User: How does an antibody grip a mostly helical surface where greasy side chains lie among charged and polar ones? The target is streptomycin 3''-adenylyltransferase, possibly just one domain.

Target: MGDERNVLLTLARMWRTLVTGEFVSKDVAADWAAARLPAIQAAVLADARETYLRGGEEDWRNRQQELQLTVSSLHDCVLMNL

Starting antibody Fv: VH: EVQLVESGGGLVQPGGSLRLSCAASGFILGDSHMSWVRQAPGKGLEWVSLIISGGGRTYYADSVKGRFTISRDNSKNTLYLQMNSLRAEDTAVYYCARLRGRFRPGVEEVWGQGTLVTVSS VL: DIQMTQSPSSLSASVGDRVTITCQASQDIDKLLNWYQQKPGKAPKLLIYDATKLQTGVPSRFSGSGSGTDFTFTISSLQPEDIATYYCQQTFTLHPTFGQGTKVEIK

Here is the predicted structure of the unmutated complex.
């Protein structure tokens, strides 16, 4: 998947929306979700948020396991709230 | 009618193993998030493990991680808890539960009646 | 993990009394909090979900309120059949932890 930032940020926004009922920007949702995840996953999401705000691209080459764990956790948080 | 029935509890020595079963009826077990919750004699409820619906990623309390494994067999509509390296503090009644959906009407929370595990020399 | 702290640990009240139990989460869980009733020798029974919503078939004398970190469970008029231990549980994280419980007795 070549759009890892978009997946992370979209899942964070879905999770925030399901929990709070309020639709917010992707960066606000990322902050909210990062505060509620384990440290490594929070850092992955914070990095995605930073590149979303400044533009440019992430380098996930050495972080594939962290990325997949974070995507899985966000996905399951969304599922638990459906 | 939706029901959960636990079995497989009993007396086991420290360091031993035991497999608990939770037979589900009236619903498709794999479509639900399922959990194990335990209660030591005279104590409160303690969450043990969670399995997510569908593909079924699993989550564990720190106190059991690495020793316990939650799983399911969809062909038998049955949830399992494999308990290894048992300790005296694992002594409890073990309940299985179907978790309710937040936005899915008709998916109500359901508990079994529990099965007792005693870990003693 | 999120710590859930209930108060009081036990209470004794008369039939007809208003009973209040509190639950505090160690971090903001929005409204993702359940209340359970457990009678001796029985499985827990869900009474309230999402802090305020009554489970089907639960009498209206039971209610819940709160959000964030501070939550309250109320029995408006205690009945003899309400003798039980009551637990809160957060369902916000993938590790849905319980409070330690509050035992309710009749004087």
């Amino acid at each position: 998947m070549g759009d890892e930032r978009n997946v992370l940020l979209t899942l964070a926004r879905m999770w925030r929306t399901l929990v709070t009922g309020e639709f917010v920007s992707k960066d606000v949702a990322a902050d909210w979700a990062a505060a509620r995840l384990p440290a490594i996953q929070a850092a992955v999401l914070a990095d995605a948020r930073e590149t979303y705000l400044r533009g440019g691209e992430e380098d996930w080459r050495n972080r594939q396991q962290e990325l997949q764990l974070t995507v899985s956790s966000l996905h399951d948080c969304v599922l638990m709230n459906l | 009618e939706v029901q959960l029935v636990e079995s497989g509890g009993g007396l086991v020595q420290p360091g031993g193993s035991l497999r608990l079963s939770c037979a589900a009826s009236g619903f498709i077990l794999g479509d639900s998030h399922m959990s194990w919750v335990r209660q030591a004699p005279g104590k409160g409820l303690e969450w043990v493990s969670l399995i997510i619906s569908g593909g079924g990623r699993t989550y564990y309390a720190d106190s059991v991680k690495g020793r316990f494994t939650i799983s399911r067999d969809n062909s038998k509509n049955t949830l399992y808890l494999q308990m290894n390296s048992l300790r005296a503090e694992d002594t409890a009644v073990y309940y299985c539960a179907r978790l309710r959906g937040r936005f899915r009407p008709g998916v109500e929370e359901v508990w079994g009646q529990g099965t007792l595990v005693t870990v003693s020399s | 993990d999120i710590q859930m702290t209930q108060s009081p640990s036990s209470l004794s009240a008369s039939v007809g009394d208003r009973v209040t139990i509190t639950c505090q989460a160690s971090q903001d869980i929005d409204k993702l909090l359940n209340w359970y009733q457990q009678k001796p020798g029985k499985a827990p029974k869900l009474l309230i979900y999402d802090a305020t919503k009554l489970q089907t078939g639960v009498p209206s004398r039971f209610s819940g309120s709160g959000s964030g970190t501070d939550f309250t469970f109320t029995i408006s008029s205690l009945q003899p059949e309400d003798i039980a231990t009551y637990y809160c549980q957060q369902t916000f994280t993938l590790h849905p932890t319980f409070g330690q419980g509050t035992k309710v007795e009749i004087k």

Expert: It must cover the nonpolar patches while giving buried polar groups partners. All structures and outcomes here are computed, not measured. H: and L: mark the binder's heavy and light chains, each numbered sequentially; unprefixed residues are the target's.

User: H:Arg57 touches Ser72, hydrogen-bonds to His75 and forms a salt bridge with Asp76; L:Asp30 and L:Leu32 touch Val19. Do H:Arg57→Ile, L:Asp30→Ser and L:Leu32→His tighten or loosen the complex?

Expert: They loosen the modelled complex greatly, leaving no reliable pose. Isoleucine cannot make arginine's polar bonds, though any of the replacements could be responsible.

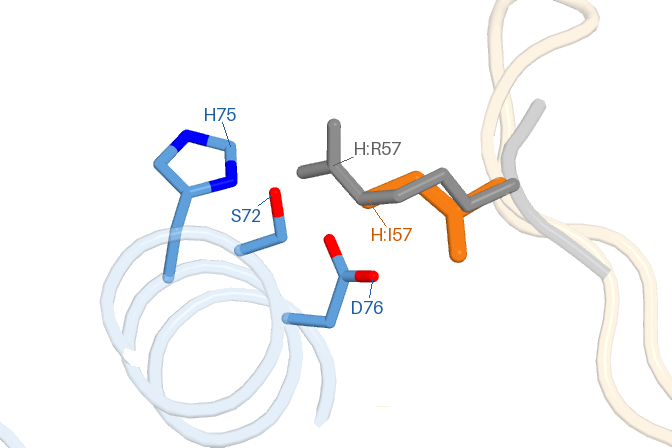
H:Arg57→Ile overlaid on the earlier pose near Ser72, His75 and Asp76, with the old side chain gray, the new orange and the target blue. Dashes in these pictures mark polar contacts in a single prediction; only those that persist from model to model count as bonds in the text.

User: H:His33 lies against Leu79 and Met80, hydrogen-bonding to Leu79's backbone. Is H:His33→Tyr with H:Arg57→Met good or bad news?

Expert: Very bad news for predicted binding, with no dependable pose. Tyrosine may be too long, and methionine lacks the charge that suits Asp76.

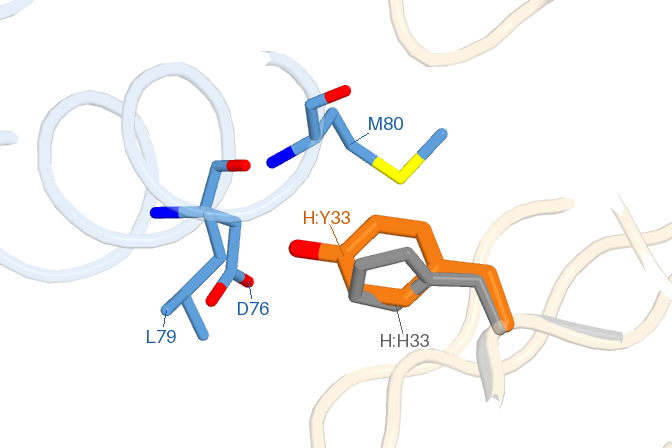
H:His33→Tyr overlaid on the earlier pose near Asp76, Leu79 and Met80.

User: H:Leu50 touches Met80, and H:Arg104 grazes Leu82. Is H:Leu50→Asp with H:Arg104→Gln an improvement or a regression?

Expert: A large predicted regression, without a trustworthy pose. Burying a carboxylate against nonpolar methionine is probably costly.

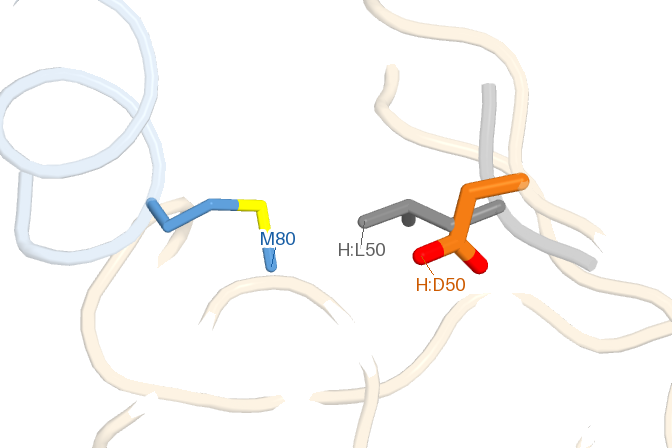
H:Leu50→Asp overlaid on the earlier pose beside Met80.

User: H:Tyr59 hydrogen-bonds to Asp76, and L:Phe92 contacts Trp15, Val19, Trp32 and Arg36. With H:Tyr59→His, L:Phe92→Tyr and again H:His33→Tyr, does the binder hold on differently?

Expert: Yes, it is predicted to lose much of its hold, and its placement becomes uncertain. Histidine may fall short of Asp76, or either new tyrosine may crowd its neighbours.

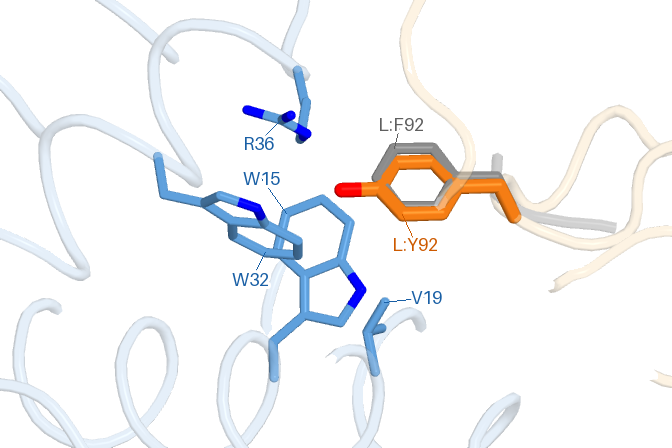
L:Phe92→Tyr overlaid on the earlier pose near Trp15, Val19, Trp32 and Arg36.

User: H:Gly101 grazes Leu82, while H:Phe103 rests on Leu18, Asn81 and Leu82. Do H:Gly101→Arg and H:Phe103→Arg weaken or strengthen the grip?

Expert: They strengthen the predicted grip, and this becomes the best design so far. H:Arg101 hydrogen-bonds to Leu82's backbone. H:Arg103 still touches both leucines, bonds to the backbones of Leu18 and Asn81, and pairs backbone to backbone with Leu82. Arginine's long stem and hydrogen-donating tip probably suit exposed carbonyls at helix ends.

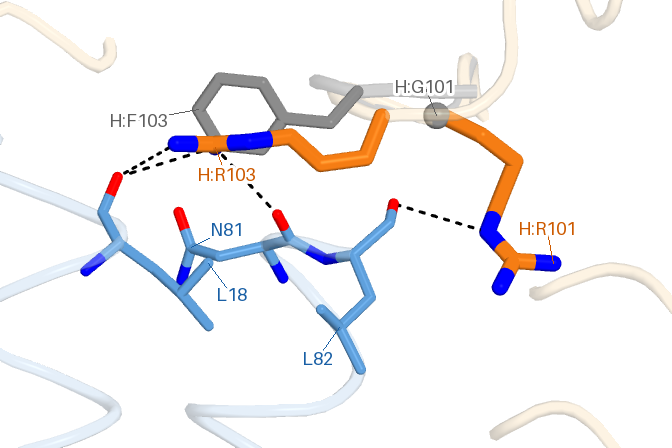
H:Gly101→Arg and H:Phe103→Arg with Leu18, Asn81 and Leu82.

User: L:Leu94 touches Ser73, Asp76 and Cys77. How does L:Leu94→Arg, with H:His33→Val beside Leu79 and Met80, alter the interaction?

Expert: The computed interaction is diminished. L:Arg94 hydrogen-bonds to Ser73 but leaves Asp76, and H:Val33 keeps only Met80. H:Arg101 gains packing on Leu82, while H:Arg103 loses its Asn81 bond. Losing histidine's backbone bond plausibly contributes.

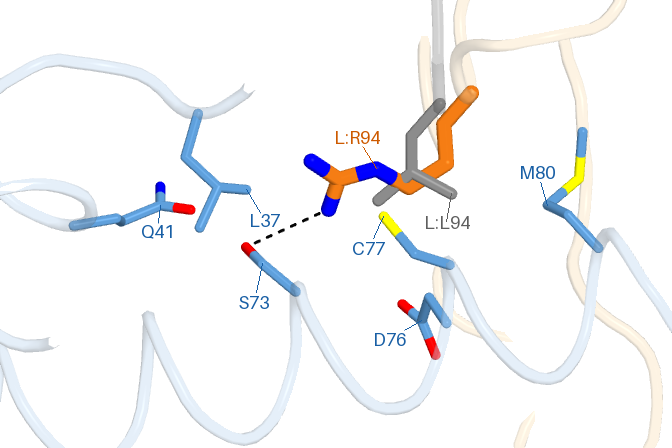
L:Leu94→Arg with nearby Ser73, Asp76, Cys77 and Met80.

User: H:Arg102 hydrogen-bonds to Asn81 and the backbones of Leu18 and Leu82. Does H:Arg102→Leu, with H:His33→Ala and L:Leu94→Ala, tighten or loosen the complex?

Expert: It loosens the modelled complex sharply, and no credible pose emerges. Leucine's side chain cannot hydrogen-bond, and both alanines probably leave gaps.

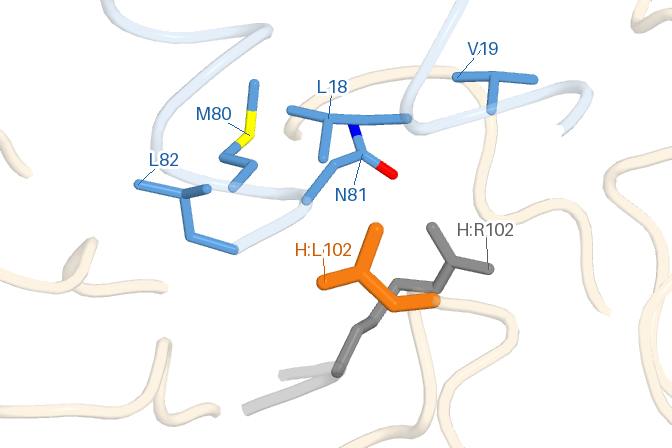
H:Arg102→Leu near Leu18, Asn81 and Leu82.

User: H:Arg101 bonds to Leu82's backbone, and L:Asp30 touches Val19. Are H:Arg101→Trp, L:Asp30→Trp and H:His33→Tyr good or bad news?

Expert: Very bad news in the prediction, which finds no reliable arrangement. These larger rings may not fit, though their effects cannot be separated.

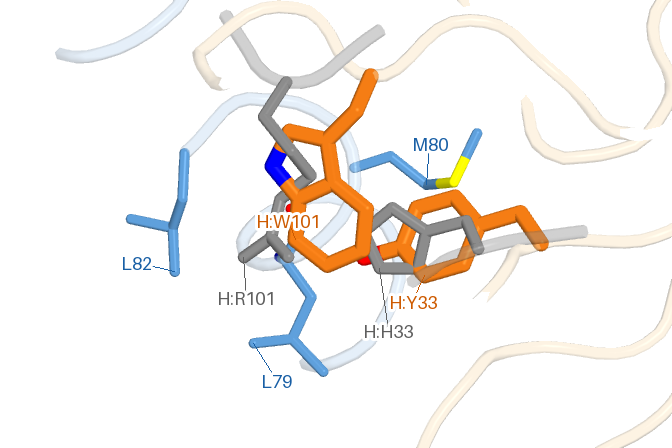
H:His33→Tyr and H:Arg101→Trp near Leu79, Met80 and Leu82.

User: H:Arg103 spans Leu18, Asn81 and Leu82, and L:Leu32 covers Val19. Is H:Arg103→Asn with L:Leu32→His an improvement or a regression?

Expert: A large computed regression, with the pose unresolved. Asparagine probably lacks the reach, and polar histidine may suit valine poorly.

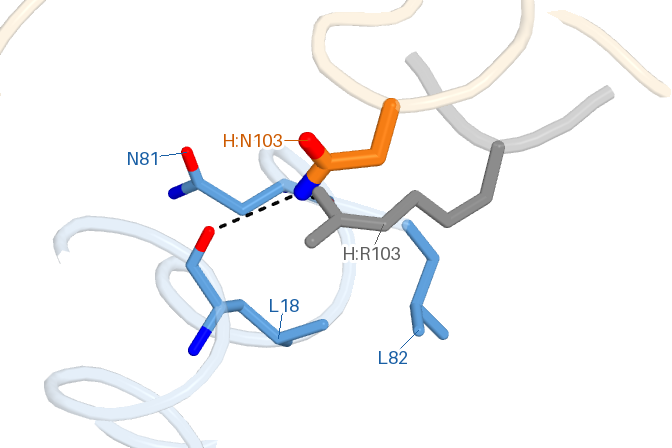
H:Arg103→Asn near Leu18, Asn81 and Leu82.

User: H:Leu50 meets Met80, H:Tyr59 meets Asp76, and L:Phe92 meets the tryptophan patch. With H:Leu50→Tyr, H:Tyr59→Arg and L:Phe92→Leu, does the hold change?

Expert: Yes, the predicted hold weakens. H:Tyr50 and L:Leu92 keep the same partners, H:Arg59 bonds to Ser72 and forms a salt bridge with Asp76, and L:Asp28 gains a backbone bond with Arg36. However, H:His33 loses packing on Leu79, H:Arg102 its Leu82 bond and H:Arg103 its Asn81 bond. Those losses may outweigh the gains.

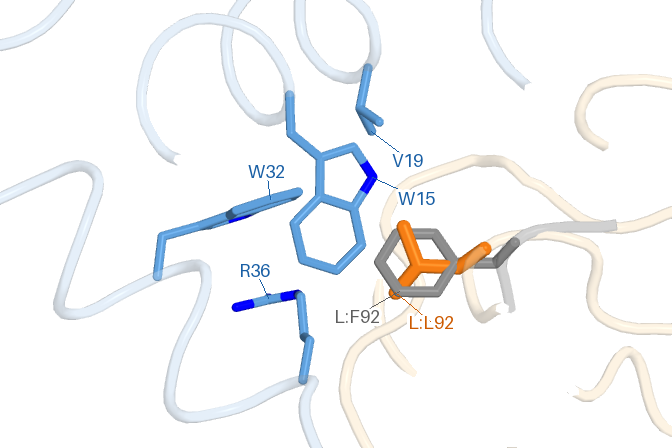
L:Phe92→Leu with Trp15, Val19, Trp32 and Arg36.

User: H:Arg102 links Leu18, Asn81 and Leu82, and L:Asp30 touches Val19. Do H:Arg102→Met and L:Asp30→Trp weaken or strengthen the grip?

Expert: They greatly weaken the predicted grip. H:Met102 keeps the Asn81 packing and Leu82 backbone pairing but loses the bonds to Leu18 and Asn81. L:Trp30 adds Thr20, while H:Leu50 leaves Met80. Extra nonpolar contact apparently cannot replace those bonds.

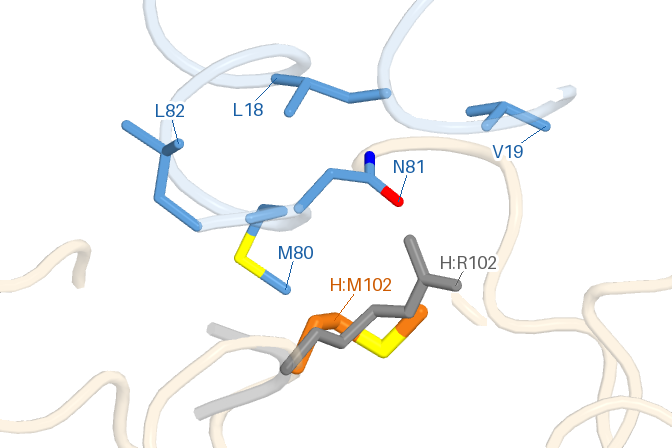
H:Arg102→Met near Leu18, Asn81 and Leu82.

User: H:Gly54 and H:Gly55 have no steady contacts, and L:Asp30 touches only Val19. How do H:Gly54→Glu, H:Gly55→Ser and L:Asp30→Glu alter the interaction?

Expert: The predicted interaction is enhanced, making this the best design so far. H:Glu54 rests on Leu79, and H:Ser55 hydrogen-bonds to Asp76. L:Glu30 keeps Val19, adds Thr20, hydrogen-bonds to Trp32 and forms a salt bridge with Arg36, presumably thanks to its extra carbon. H:Arg103 loses packing on Leu18. No single replacement can take the credit.

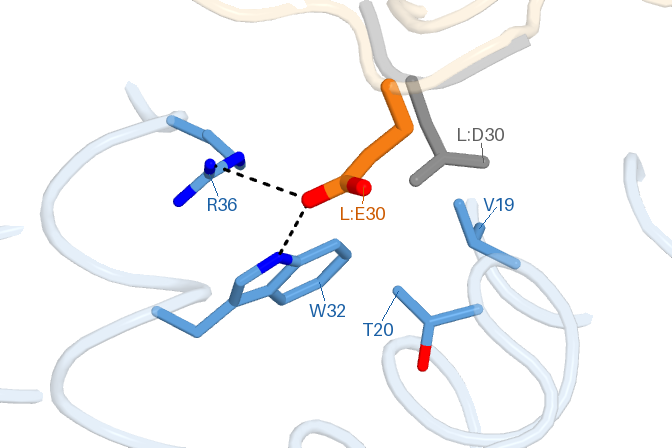
L:Asp30→Glu with Val19, Thr20, Trp32 and Arg36.

User: H:Leu29, H:Ser53 and L:Gln55 make no lasting target contact. Do H:Leu29→Val, H:Ser53→Ala and L:Gln55→Glu tighten or loosen the complex?

Expert: Neither; the modelled complex is about as tight, so they are not kept. H:Arg103 regains Leu18 packing, but the new residues stay clear of the target, which probably explains the tie.

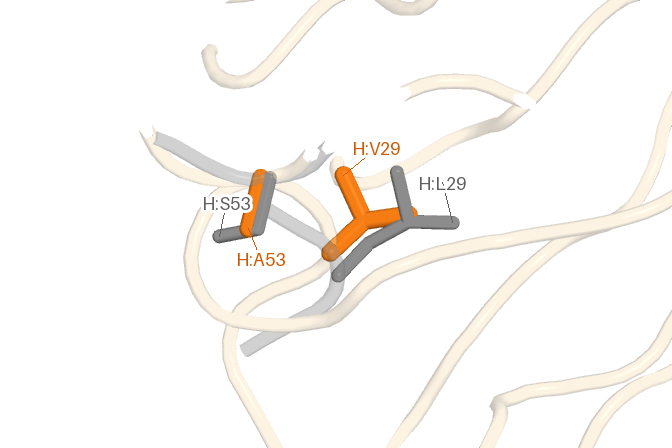
H:Leu29→Val and H:Ser53→Ala, with no target residue close enough to draw.

User: H:Glu54 touches Leu79, H:Leu99 grazes Met80, and L:Phe92 covers the tryptophan patch. Are H:Glu54→Thr, H:Leu99→Tyr and L:Phe92→Gly good or bad news?

Expert: Neither; predicted binding is similar, and the best design so far stays. H:Thr54 only brushes Leu79 and L:Gly92 only Trp15, while L:Asp28 and L:Glu30 lose packing on Arg36 and Trp32 respectively. H:Tyr99 now presses on Met80 and may compensate, or the phenylalanine matters less than its contacts suggest.

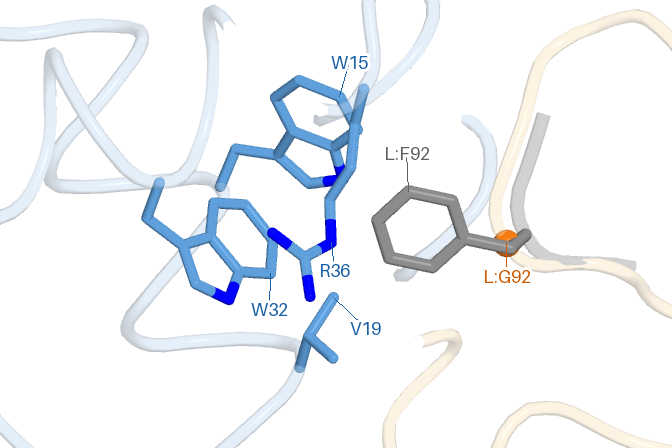
L:Phe92→Gly with Trp15, Val19, Trp32 and Arg36.

User: H:Ile52 lies across Asp76, Leu79 and Met80, H:Tyr59 bonds to Asp76, and H:Arg102 to Leu18, Asn81 and Leu82. Are H:Ile52→Asn, H:Tyr59→Lys and H:Arg102→Asn an improvement or a regression?

Expert: A large predicted regression, with no convincing pose. Asparagine is probably too polar at H:52 and too short at H:102.

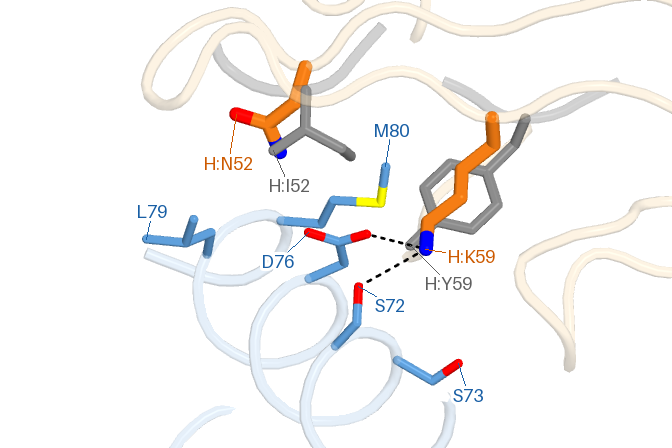
H:Ile52→Asn and H:Tyr59→Lys near Ser72, Asp76, Leu79 and Met80.

User: H:Leu50 and H:Ile52 both cover Met80. With H:Leu50→Phe and H:Ile52→Pro, does the binder hold on differently?

Expert: Yes, its modelled hold is far weaker. H:Phe50 keeps Met80, but H:Pro52 scarcely reaches isoleucine's partners. H:Glu54 leaves Leu79, and L:Leu94 leaves Ser73. Proline may distort the loop, or phenylalanine may crowd it.

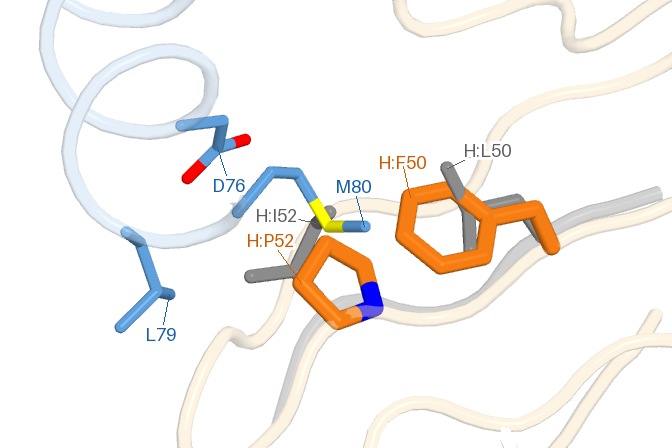
H:Leu50→Phe and H:Ile52→Pro with Asp76, Leu79 and Met80.

User: H:Ser55 bonds to Asp76, H:Arg101 to Leu82, and H:Arg102 to Leu18, Asn81 and Leu82. Do H:Ser55→Gly, H:Arg101→Pro and H:Arg102→Gln weaken or strengthen the grip?

Expert: They weaken the predicted grip. H:Gly55 loses Asp76, H:Pro101 merely skims Leu82, and H:Gln102 retains only Asn81 packing and Leu82 backbone pairing. H:Arg103 regains Leu18 packing but loses its own Leu82 pairing. The missing hydrogen bonds are the likely cost.

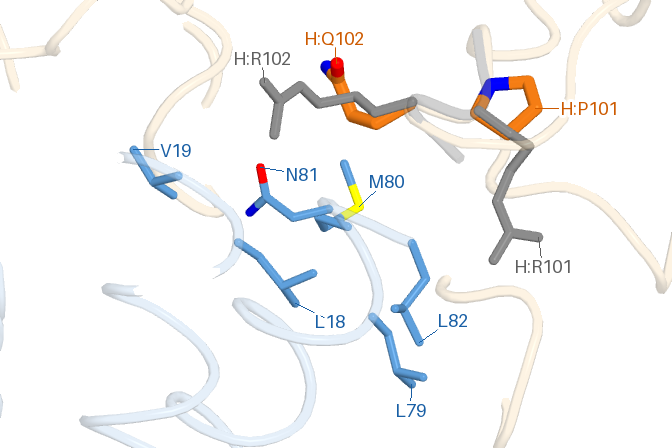
H:Arg101→Pro and H:Arg102→Gln near Leu18, Asn81 and Leu82.

User: Which design is best overall?

Expert: The mutant carrying H:Gly101→Arg, H:Phe103→Arg, H:Gly54→Glu, H:Gly55→Ser and L:Asp30→Glu. It is predicted to bind far better than the start, with a confidently modelled interface.

Final sequence: VH: EVQLVESGGGLVQPGGSLRLSCAASGFILGDSHMSWVRQAPGKGLEWVSLIISESGRTYYADSVKGRFTISRDNSKNTLYLQMNSLRAEDTAVYYCARLRRRRRPGVEEVWGQGTLVTVSS VL: DIQMTQSPSSLSASVGDRVTITCQASQDIEKLLNWYQQKPGKAPKLLIYDATKLQTGVPSRFSGSGSGTDFTFTISSLQPEDIATYYCQQTFTLHPTFGQGTKVEIK

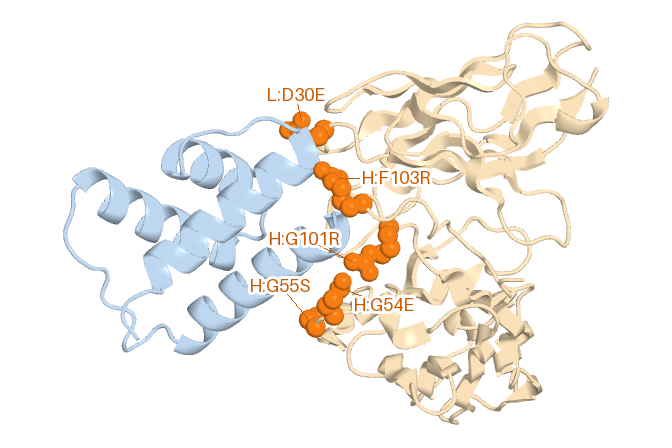
The final complex, target pale blue and binder pale orange, with side chains that differ from the start as orange spheres.

User: What does this target want from a binder?

Expert: The predictions favor long hydrogen-bond donors around Leu18, Asn81 and Leu82, supplied by arginines at H:101, H:102 and H:103. Asp76 suits the charge of H:Arg57 and the hydroxyls of H:Ser55 and H:Tyr59. Leu79 and Met80 suit H:His33, with its backbone bond, and the aliphatic H:Leu50 and H:Ile52. On the light chain, they favor acids at L:28 and L:30 facing Arg36, and leucines at L:32 and L:94 covering Val19 and Cys77. L:Phe92 appears more negotiable.

They disfavor replacing H:His33, H:Arg57 or H:Arg102, putting polar groups or larger rings at H:50, and placing polar residues or proline at H:52. Because replacements always come in groups, each single-position preference remains an inference.